The target is the pyrophosphatase PpaX from Acidaminococcaceae.

Target sequence: MIKGIIFDFDGTLANTLPVIFACYDYSTEKVLGKKADRAPFIETFGLPLKICLTKVFGEETGSRICDEYRAYQELHHDELIQSFPKVKETLEQLQQMQIPMAVVTSKTTATCLRGARCLGIDNYFVTVIGSDIVKHPKPDAEPTRMALERLGMRPEETLCVGDAPFDIMSGKAAGCLTAAVKYTQVDAERFKSPATPDYWLTDLEDLILLVGEGTRRYQHY

Starting minibinder sequence: VTEALYEQAQRARDDPLLYYLILMKMYWVENGGPDVEIFDGAYESAEKAAKEEGISVSDFLRREYERIEDPELREILEYLIEMAEEEE

A model of the two together, with the target as the first chain:
Amino acid sequence: MIKGIIFDFDGTLANTLPVIFACYDYSTEKVLGKKADRAPFIETFGLPLKICLTKVFGEETGSRICDEYRAYQELHHDELIQSFPKVKETLEQLQQMQIPMAVVTSKTTATCLRGARCLGIDNYFVTVIGSDIVKHPKPDAEPTRMALERLGMRPEETLCVGDAPFDIMSGKAAGCLTAAVKYTQVDAERFKSPATPDYWLTDLEDLILLVGEGTRRYQHY
Amino acid sequence: VTEALYEQAQRARDDPLLYYLILMKMYWVENGGPDVEIFDGAYESAEKAAKEEGISVSDFLRREYERIEDPELREILEYLIEMAEEEE
């Protein structure tokens, strides 16, 4: 029986792609006079922004685009970040069911809290474990174990939910149950052993059926 | 493959730069590209180590480049060196 939940943030609760593409479109239009094709930029994802843009546009032009991108992002990040569908409603329902919840994220704690506040979901979490407060980030068990301790939860009664193999690996290493979400752009083939989740969620509302006893609010008669 | 890399990362837990480089390799294999937050962690580990030795971040990273033989880890190190030289 699942009695607590640990979430990843980006790609699970928060959708940051609208921010990234708005900043890219703006900055390329400002420097180049027109919006650049996104495909070459997407191929560099994961590198620091300046390196991504200098690989695509060269040192001088890429640096100018990077400066404009960062300036636009600073002004507009909070209005562009979105939650995935049904996230807030699901978190509200889980809280009403008295399911304690935490976040384990690769972002810093402060950055994650800023995003959660912008989305209006910061009040649902007992704790947020960012990369800045652990020695070994996901896929290591450390951040998940820290979240378990702060929740006061046993691993075998806790579900770790994420959109990446690292989330599943961290959860399994801590002894938790694991779920991967399908509603972000995730290649299920990448979730082979040791990252095979116990559950797949079509949307976050599927958690309502998994947690506690599925008839809890109507049981006991 | 991924299981072998996970074991390799666990063996490197006391070498923060190497740990993050192995994590980046794992992520790259799974997703077809690097991860900026793991990349940032690797760079911060190098900054800390360089400061403790009293050398530049780029000098520290170039020394690690000579020591590390894995071509994929060396490629990640090249990106880190590029970043360090731009900051300096």
């Amino acid at each position: 029986m699942i009695k607590g939940i640990i979430f990843d943030f980006d790609g699970t609760l928060a959708n940051t792609l609208p921010v990234i593409f708005a900043c890219y479109d703006y900055s390329t239009e400002k420097v180049l006079g027109k919006k650049a094709d996104r495909a070459p930029f997407i191929e560099t994802f994961g590198l620091p922004l300046k390196i991504c843009l200098t690989k695509v546009f060269g040192e001088e032009t890429g640096s100018r685009i990077c400066d404009e991108y960062r300036a636009y992002q600073e002004l507009h990040h909070d209005e562009l970040i979105q939650s995935f569908p049904k996230v807030k409603e699901t978190l509200e329902q889980l809280q009403q069911m008295q399911i304690p919840m935490a976040v384990v994220t690769s972002k810093t704690t402060a950055t994650c809290l800023r995003g959660a506040r912008c989305l209006g979901i910061d009040n649902y979490f007992v704790t947020v474990i960012g990369s800045d407060i652990v020695k070994h980030p996901k896929p290591d068990a450390e951040p998940t174990r820290m979240a378990l301790e702060r929740l006061g939860m046993r691993p075998e009664e806790t579900l770790c939910v994420g959109d990446a193999p690292f989330d599943i690996m961290s959860g399994k290493a801590a002894g938790c149950l694991t779920a991967a979400v399908k509603y972000t752009q995730v290649d299920a083939e990448r979730f082979k052993s040791p990252a095979t989740p116990d559950y797949w969620l079509t949307d976050l509302e599927d958690l309502i059926l998994l947690v506690g006893e599925g008839t809890r609010r109507y049981q006991h008669y | 493959v991924t299981e072998a890399l996970y074991e390799q990362a666990q063996r490197a837990r006391d070498d923060p730069l190497l740990y993050y480089l192995i994590l980046m390799k794992m992520y790259w294999v799974e997703n077809g590209g690097p991860d900026v937050e793991i990349f940032d962690g690797a760079y911060e580990s190098a900054e800390k180590a360089a400061k403790e030795e009293g050398i530049s971040v780029s000098d520290f990273l170039r020394r690690e480049y000579e020591r590390i033989e894995d071509p994929e880890l060396r490629e990640i190190l090249e990106y880190l060196i590029e970043m360090a030289e731009e900051e300096e």

All structures and effects on binding described here are computed predictions, not laboratory measurements.

What does Y6F + E86S do, given that binder Tyr6 in helix 1 rests on target Pro139 and Met169, and Glu86 in helix 5 forms a salt bridge with target Lys50, near Glu59? The variant comes out about level in the prediction, so the starting sequence remains the working design. Phe6 keeps the same contacts, while Ser86 has no lasting partner. Neither the hydroxyl nor that salt bridge seems essential here.

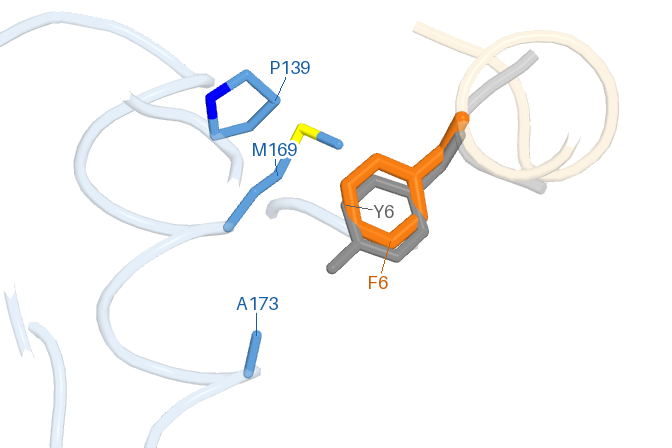
Y6F beside target Pro139, Met169 and Ala173, with the old side chain gray, the new one orange and target residues blue. These views use one predicted model apiece and draw its polar contacts as dashes; the description keeps to bonds found in a majority of the models.

Binder Met26 in helix 2 lies against target Phe166, while Glu37 in helix 3 touches target Ser106 and pairs with Lys107, close to the like-charged Asp10. How does M26S + E37D fare? It is predicted to weaken binding. The model cannot place this binder reliably. Serine may leave Phe166 poorly covered, but either mutation could be responsible.

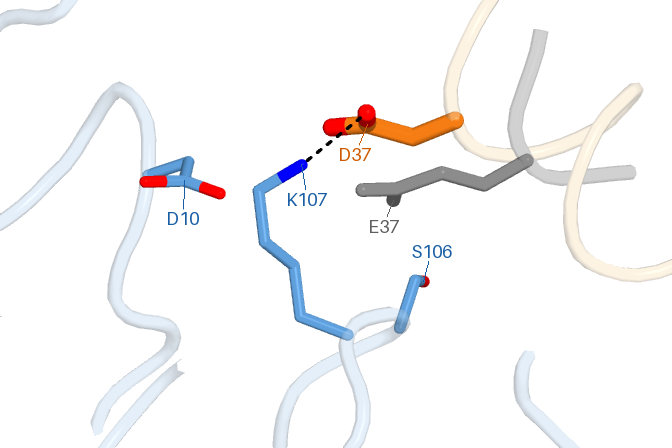
E37D with target Asp10, Ser106 and Lys107.

What follows from Y6V + P34D, which replaces the binder ring on target Pro139 and Met169 and a loop proline that grazes target Phe45, Gly46 and Leu47? The variant comes out behind in the prediction, with its position uncertain. Valine may be too short to replace the ring, and aspartate may loosen the loop.

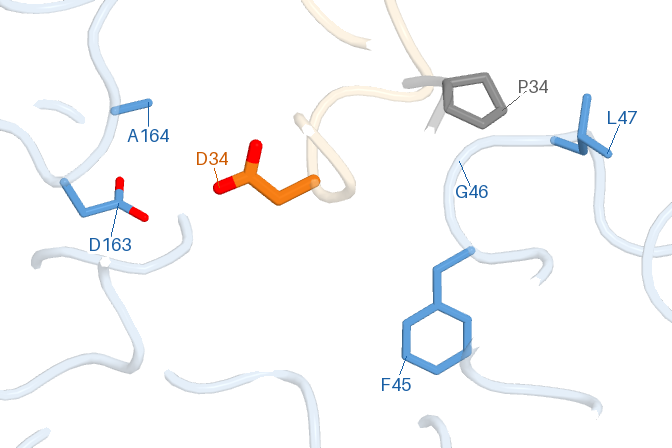
P34D, overlaid on the earlier design's pose, near target Phe45, Gly46, Leu47 and Asp163.

Binder Leu23 in helix 2 meets target Pro137 and Pro139, and Tyr79 in helix 5 meets target Leu47. What happens with L23D + Y79I? Binding is predicted to weaken, and no dependable arrangement emerges. Burying a charge against prolines is probably costly, though the lost aromatic ring could also matter.

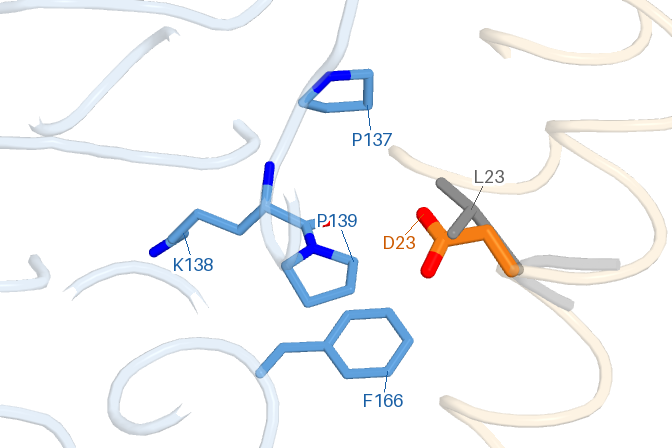
L23D, overlaid on the earlier design's pose, with target Pro137, Pro139 and Phe166.

How does E37R + E86K compare, reversing the binder charges that pair with target Lys107 and Lys50? The prediction is essentially unchanged, and the working design stays. Arg37 touches target Ser106, and Lys86 only brushes target Lys50 and Glu59. Losing the salt bridges may be offset by relief from the target's nearby acids, Asp10 and Glu59.

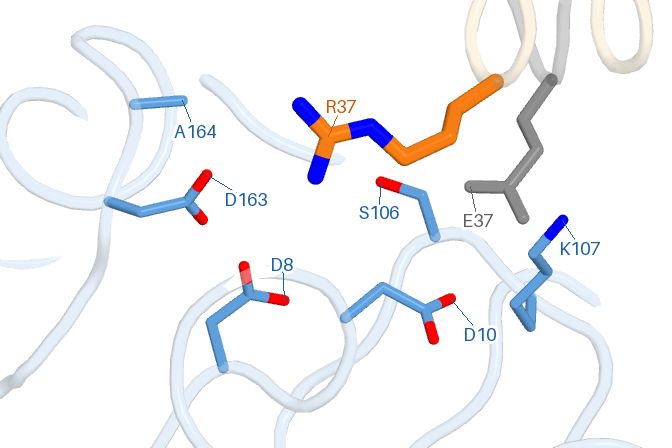
E37R among target Asp8, Asp10, Ser106, Lys107 and Asp163.

Binder Asn31 in helix 2 just reaches target Arg190, and Val36 in helix 3 skims target Leu47 and Pro48. What is the effect of N31M + V36W? The prediction is roughly a tie, and neither mutation is kept. Met31 contacts target Pro165 and Phe166 and makes a backbone hydrogen bond to Arg190. Trp36 rests on target Pro48 and bonds backbone to backbone with Gly46. Binder Glu30 leaves target Pro165, but the contacts do not really explain why the additions bring no gain.

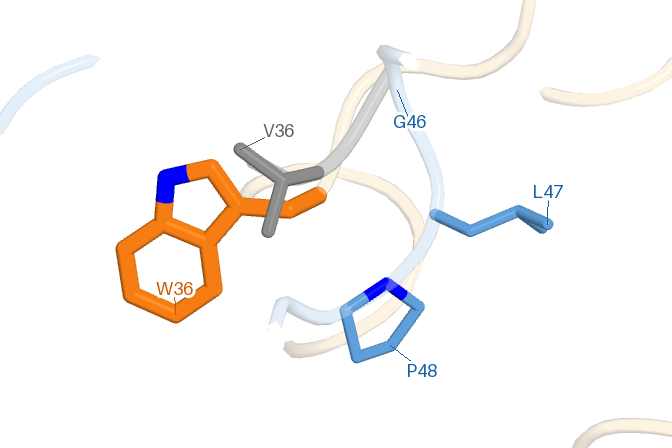
V36W beside target Gly46, Leu47 and Pro48.

Where does Y20V + D35Y land, when binder Tyr20 in helix 2 sits on target Pro137 and the loop residue Asp35 hardly reaches target Gly46? It comes out behind in the prediction, without a trustworthy bound position. Aromatic rings stack well on proline, which valine cannot imitate, and the bulkier loop residue may add to the cost.

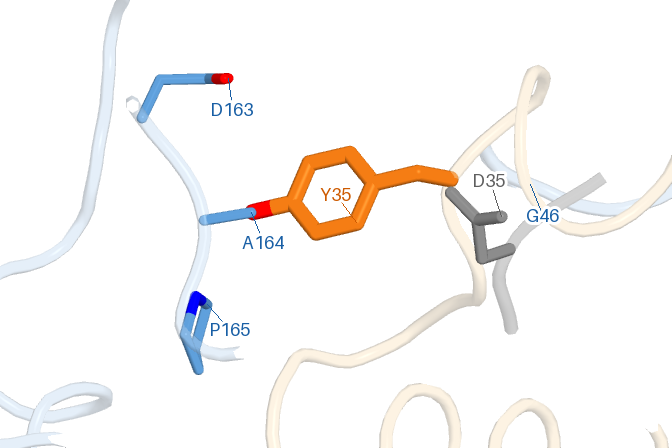
D35Y near target Gly46, Asp163, Ala164 and Pro165.

In binder helix 3, Glu37 pairs with target Lys107 near Asp10, and Ile38 leans on target Phe166. What does E37D + I38L bring? It is predicted to strengthen binding greatly, and becomes the working design. Asp37 keeps Ser106 and the Lys107 salt bridge without crowding Asp10, while Leu38 only grazes Phe166. Binder Met83 gains target Pro48, and Glu86 pairs with target Arg70. Reduced repulsion may help, as may leucine's preference for helices, but the credit cannot be divided. The result also points toward M26S as the earlier liability.

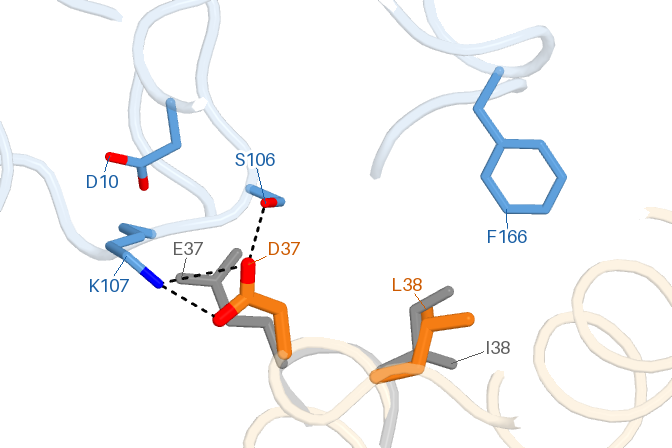
E37D + I38L with target Asp10, Ser106, Lys107 and Phe166.

Binder Arg13, in a loop, hydrogen-bonds to target His136 and forms a salt bridge with Asp140, while Tyr20 covers target Pro137. How does R13A + Y20L do? It falls far behind in the prediction, and the model finds no convincing placement. Removing both the polar side chain and the ring probably undermines the hold on this target loop.

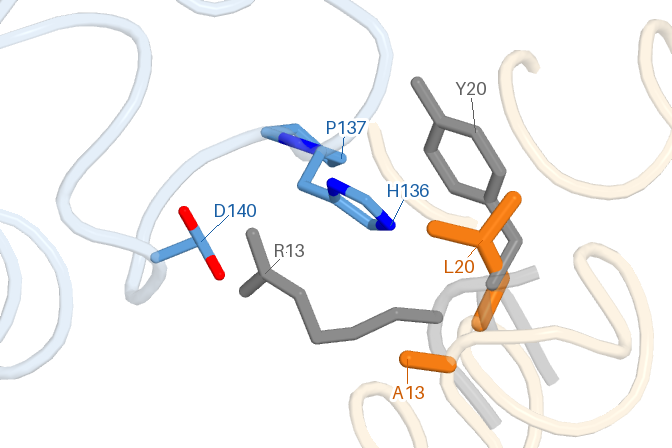
R13A + Y20L with target His136, Pro137 and Asp140.

What about Q10Y + Y19V, where binder Gln10 in helix 1 hydrogen-bonds to target Asp140 and Tyr19 in helix 2 lies over target His136 and Pro137? A large weakening of binding is predicted, with the docking left unresolved. Tyrosine may be too bulky for the glutamine's role, and valine too small to span both target residues.

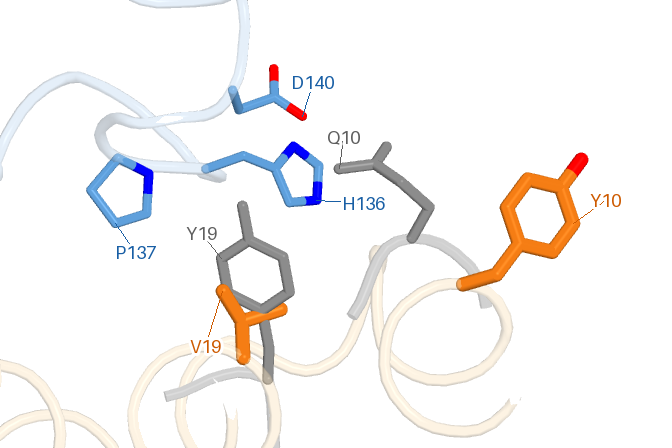
Q10Y + Y19V, overlaid on the earlier design's pose, with target His136, Pro137 and Asp140.

How does Y6F + R13M compare, changing the binder ring on target Pro139 and Met169 and the arginine that engages target His136 and Asp140? The variant comes out behind in the prediction. Phe6 keeps its contacts. Met13 still touches His136 and bonds to it through the backbone, but the side-chain hydrogen bond and salt bridge are gone. Since Y6F appeared harmless before, arginine's charged tip is the likelier loss.

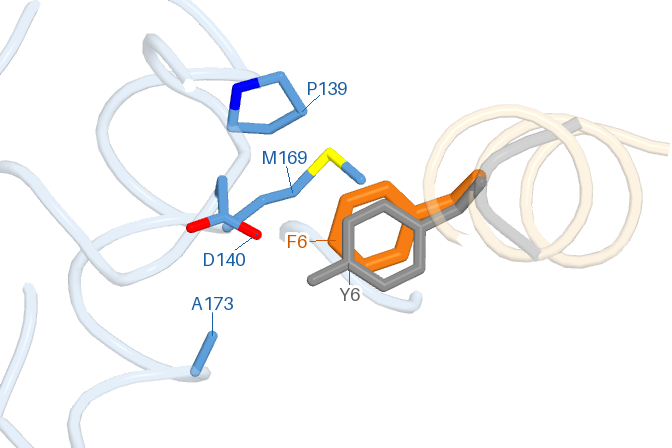
Y6F with target Pro139, Asp140, Met169 and Ala173.

Binder Tyr19 covers target His136 and Pro137, and Glu86 now touches target Lys50 and pairs with Arg70. What results from Y19K + E86M? The pair is predicted to weaken binding. Lys19 hydrogen-bonds to target His136 and the Lys135 backbone but leaves Pro137, and Met86 touches Lys50 with no salt bridge. Binder Arg13 also loses its backbone bond to His136. The new polar bonds seem not to repay these losses.

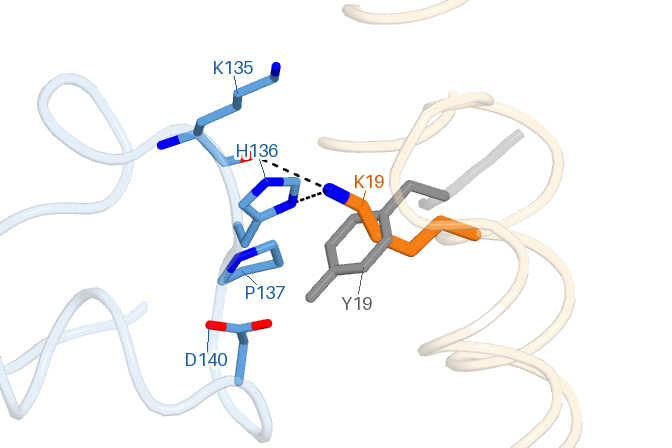
Y19K with target Lys135, His136, Pro137 and Asp140.

What does F39L + M83Y do, with binder Phe39 in helix 3 on target Leu47 and Pro48, and Met83 in helix 5 also on Pro48? The prediction puts it far behind. Leu39 reaches only Pro48, Tyr83 makes no persistent contact, and binder Tyr27 comes off target Phe166. This nonpolar patch apparently depends on shape as well as hydrophobicity.

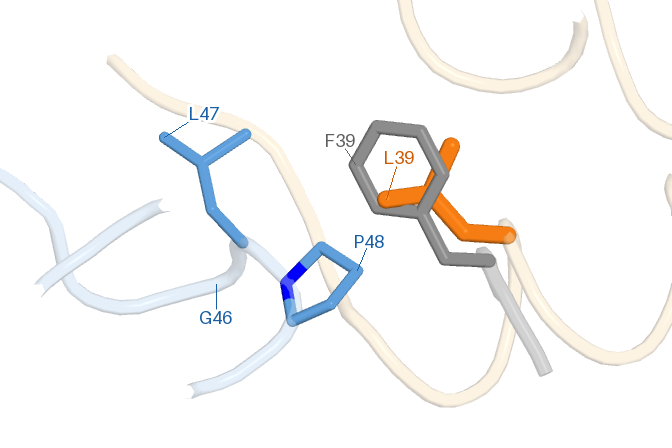
F39L beside target Gly46, Leu47 and Pro48.

Binder Glu30 in helix 2 now only brushes target Arg190, while Glu86 contacts target Lys50 and Arg70. How does E30M + E86D fare? It comes out far ahead in the prediction and takes over as the working design. Met30 settles against target Pro165, Phe166 and Met169, Asp86 forms a salt bridge with Lys50, and binder Tyr79 gains target Lys55. Covering a nonpolar surface with flexible methionine is a plausible explanation, though Asp86 may contribute.

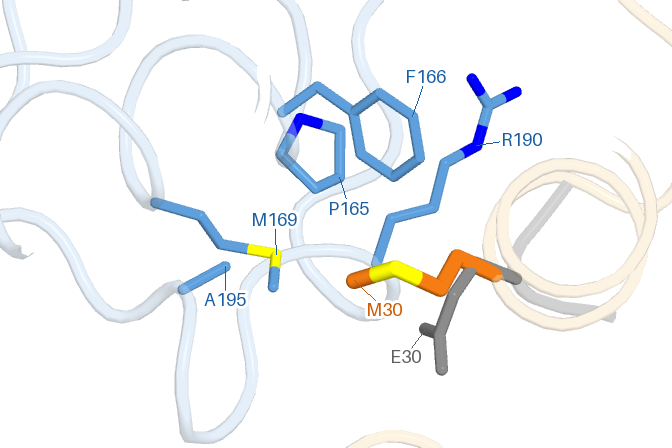
E30M with target Pro165, Phe166, Met169 and Arg190.

What happens under D35Y + F39Y, given that binder Asp35 skims target Gly46 and Phe39 rests on target Leu47 and Pro48? Binding is predicted to weaken sharply. Yet Tyr35 touches and hydrogen-bonds to target Ser106, and Tyr39 keeps both partners, so the contacts do not explain the drop. D35Y has now appeared in two unfavorable pairs, which casts suspicion on it without isolating it.

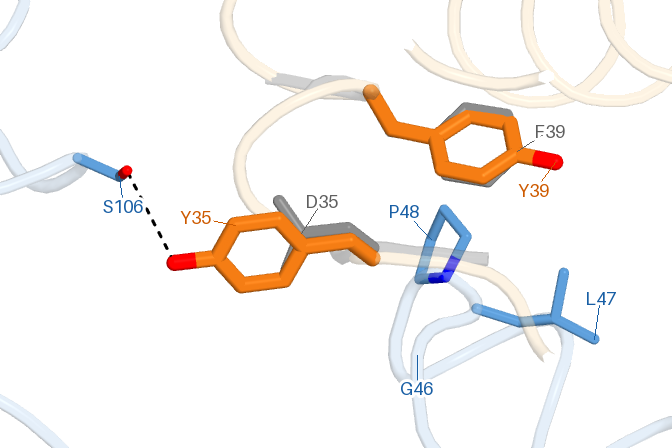
D35Y + F39Y with target Gly46, Leu47, Pro48 and Ser106.

Binder Leu38 lightly touches target Phe166, and Asp86 pairs with target Lys50. Where does L38M + D86M leave the design? It comes out behind in the prediction. Met38 sits more fully on Phe166, but Met86 touches Lys50 without a salt bridge, and binder Met26 shifts from target Pro139 to Met169. The lost charge pair may matter, although serine and lysine were tolerated at 86 in the starting design.

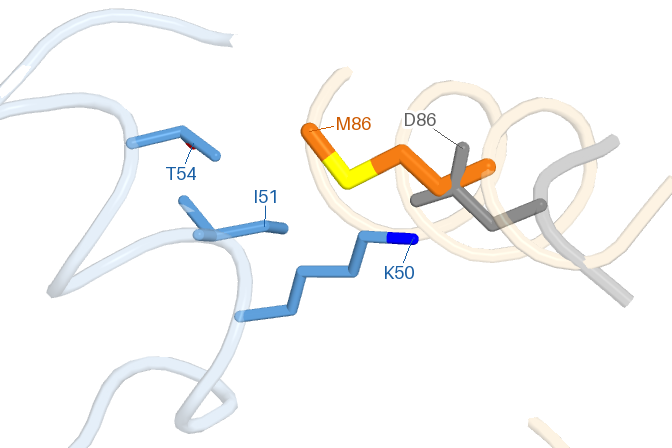
D86M near target Lys50, Ile51 and Thr54.

How does D35N + E87D turn out, when binder Asp35 grazes target Gly46 and Glu87 in helix 5 has no regular partner? Predicted binding stays about the same, and the working design is retained. Asn35 still grazes Gly46, and Asp87 finds no partner either. These conservative mutations at the margin probably disturb little.

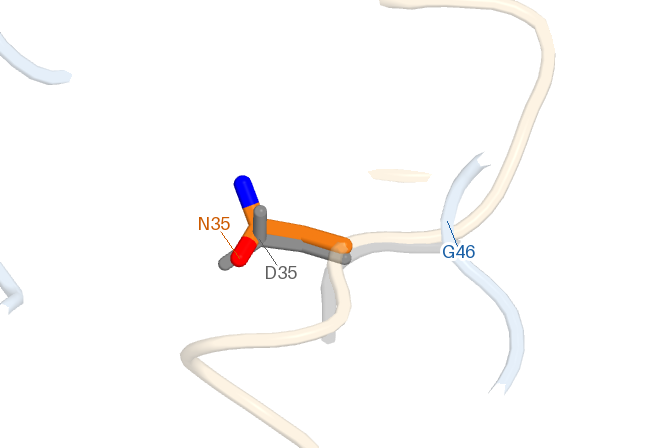
D35N beside target Gly46.

Binder Met30 covers target Pro165, Phe166 and Met169, and Asp37 touches target Ser106 and pairs with Lys107. What does M30E + D37E do? Restoring the original residues is predicted to weaken binding greatly. Glu30 gives up the nonpolar contacts for a backbone hydrogen bond to target Arg190. Glu37 keeps its salt bridge but again approaches target Asp10. This supports the value of Met30 and Asp37 together, without separating them.

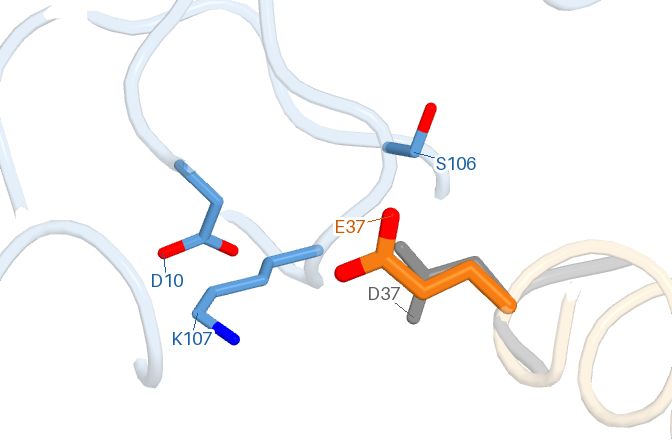
D37E with target Asp10, Ser106 and Lys107.

The best design overall carries E30M + E37D + I38L + E86D. It comes out far ahead of the start in the prediction, with a confidently modelled interface.

Final sequence: VTEALYEQAQRARDDPLLYYLILMKMYWVMNGGPDVDLFDGAYESAEKAAKEEGISVSDFLRREYERIEDPELREILEYLIEMAEDEE

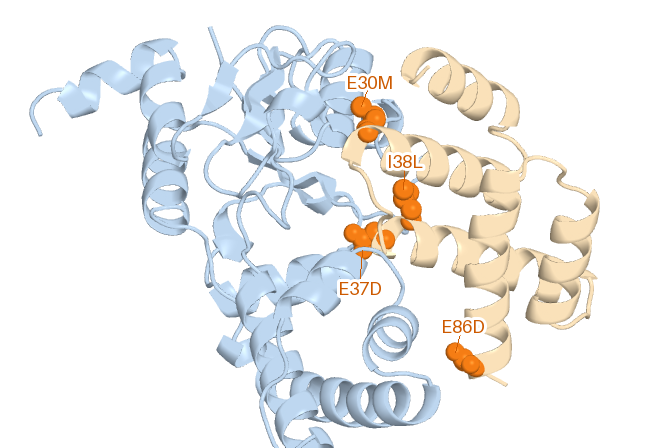
The final complex, with the target pale blue, the binder pale orange and side chains that differ from the start as orange spheres.

The predictions favor nonpolar cover over target Pro139, Pro165, Phe166 and Met169, supplied by an aromatic ring at binder position 6 and by Leu23, Met26, Tyr27 and Met30. Along target His136, Pro137 and Asp140, they favor the rings of binder Tyr19 and Tyr20 beside the charged, hydrogen-bonding Arg13. Around target Leu47, Pro48 and Ile51, the favored set is binder Phe39, Tyr79 and Met83. Short acids suit binder positions 37 and 86, facing target Lys107 and Lys50, with leucine alongside at 38, although neither salt bridge appears indispensable in the starting design.

The predictions discourage shrinking the interface rings, putting polar or charged residues at binder positions 23, 26 or 30, removing the charge at 13, and extending an acid from 37 toward target Asp10. Tyrosine at 35 and methionine at 86 also look unpromising, and added contacts alone do not ensure a predicted gain. Because every step pairs mutations, these preferences for individual positions remain inferences.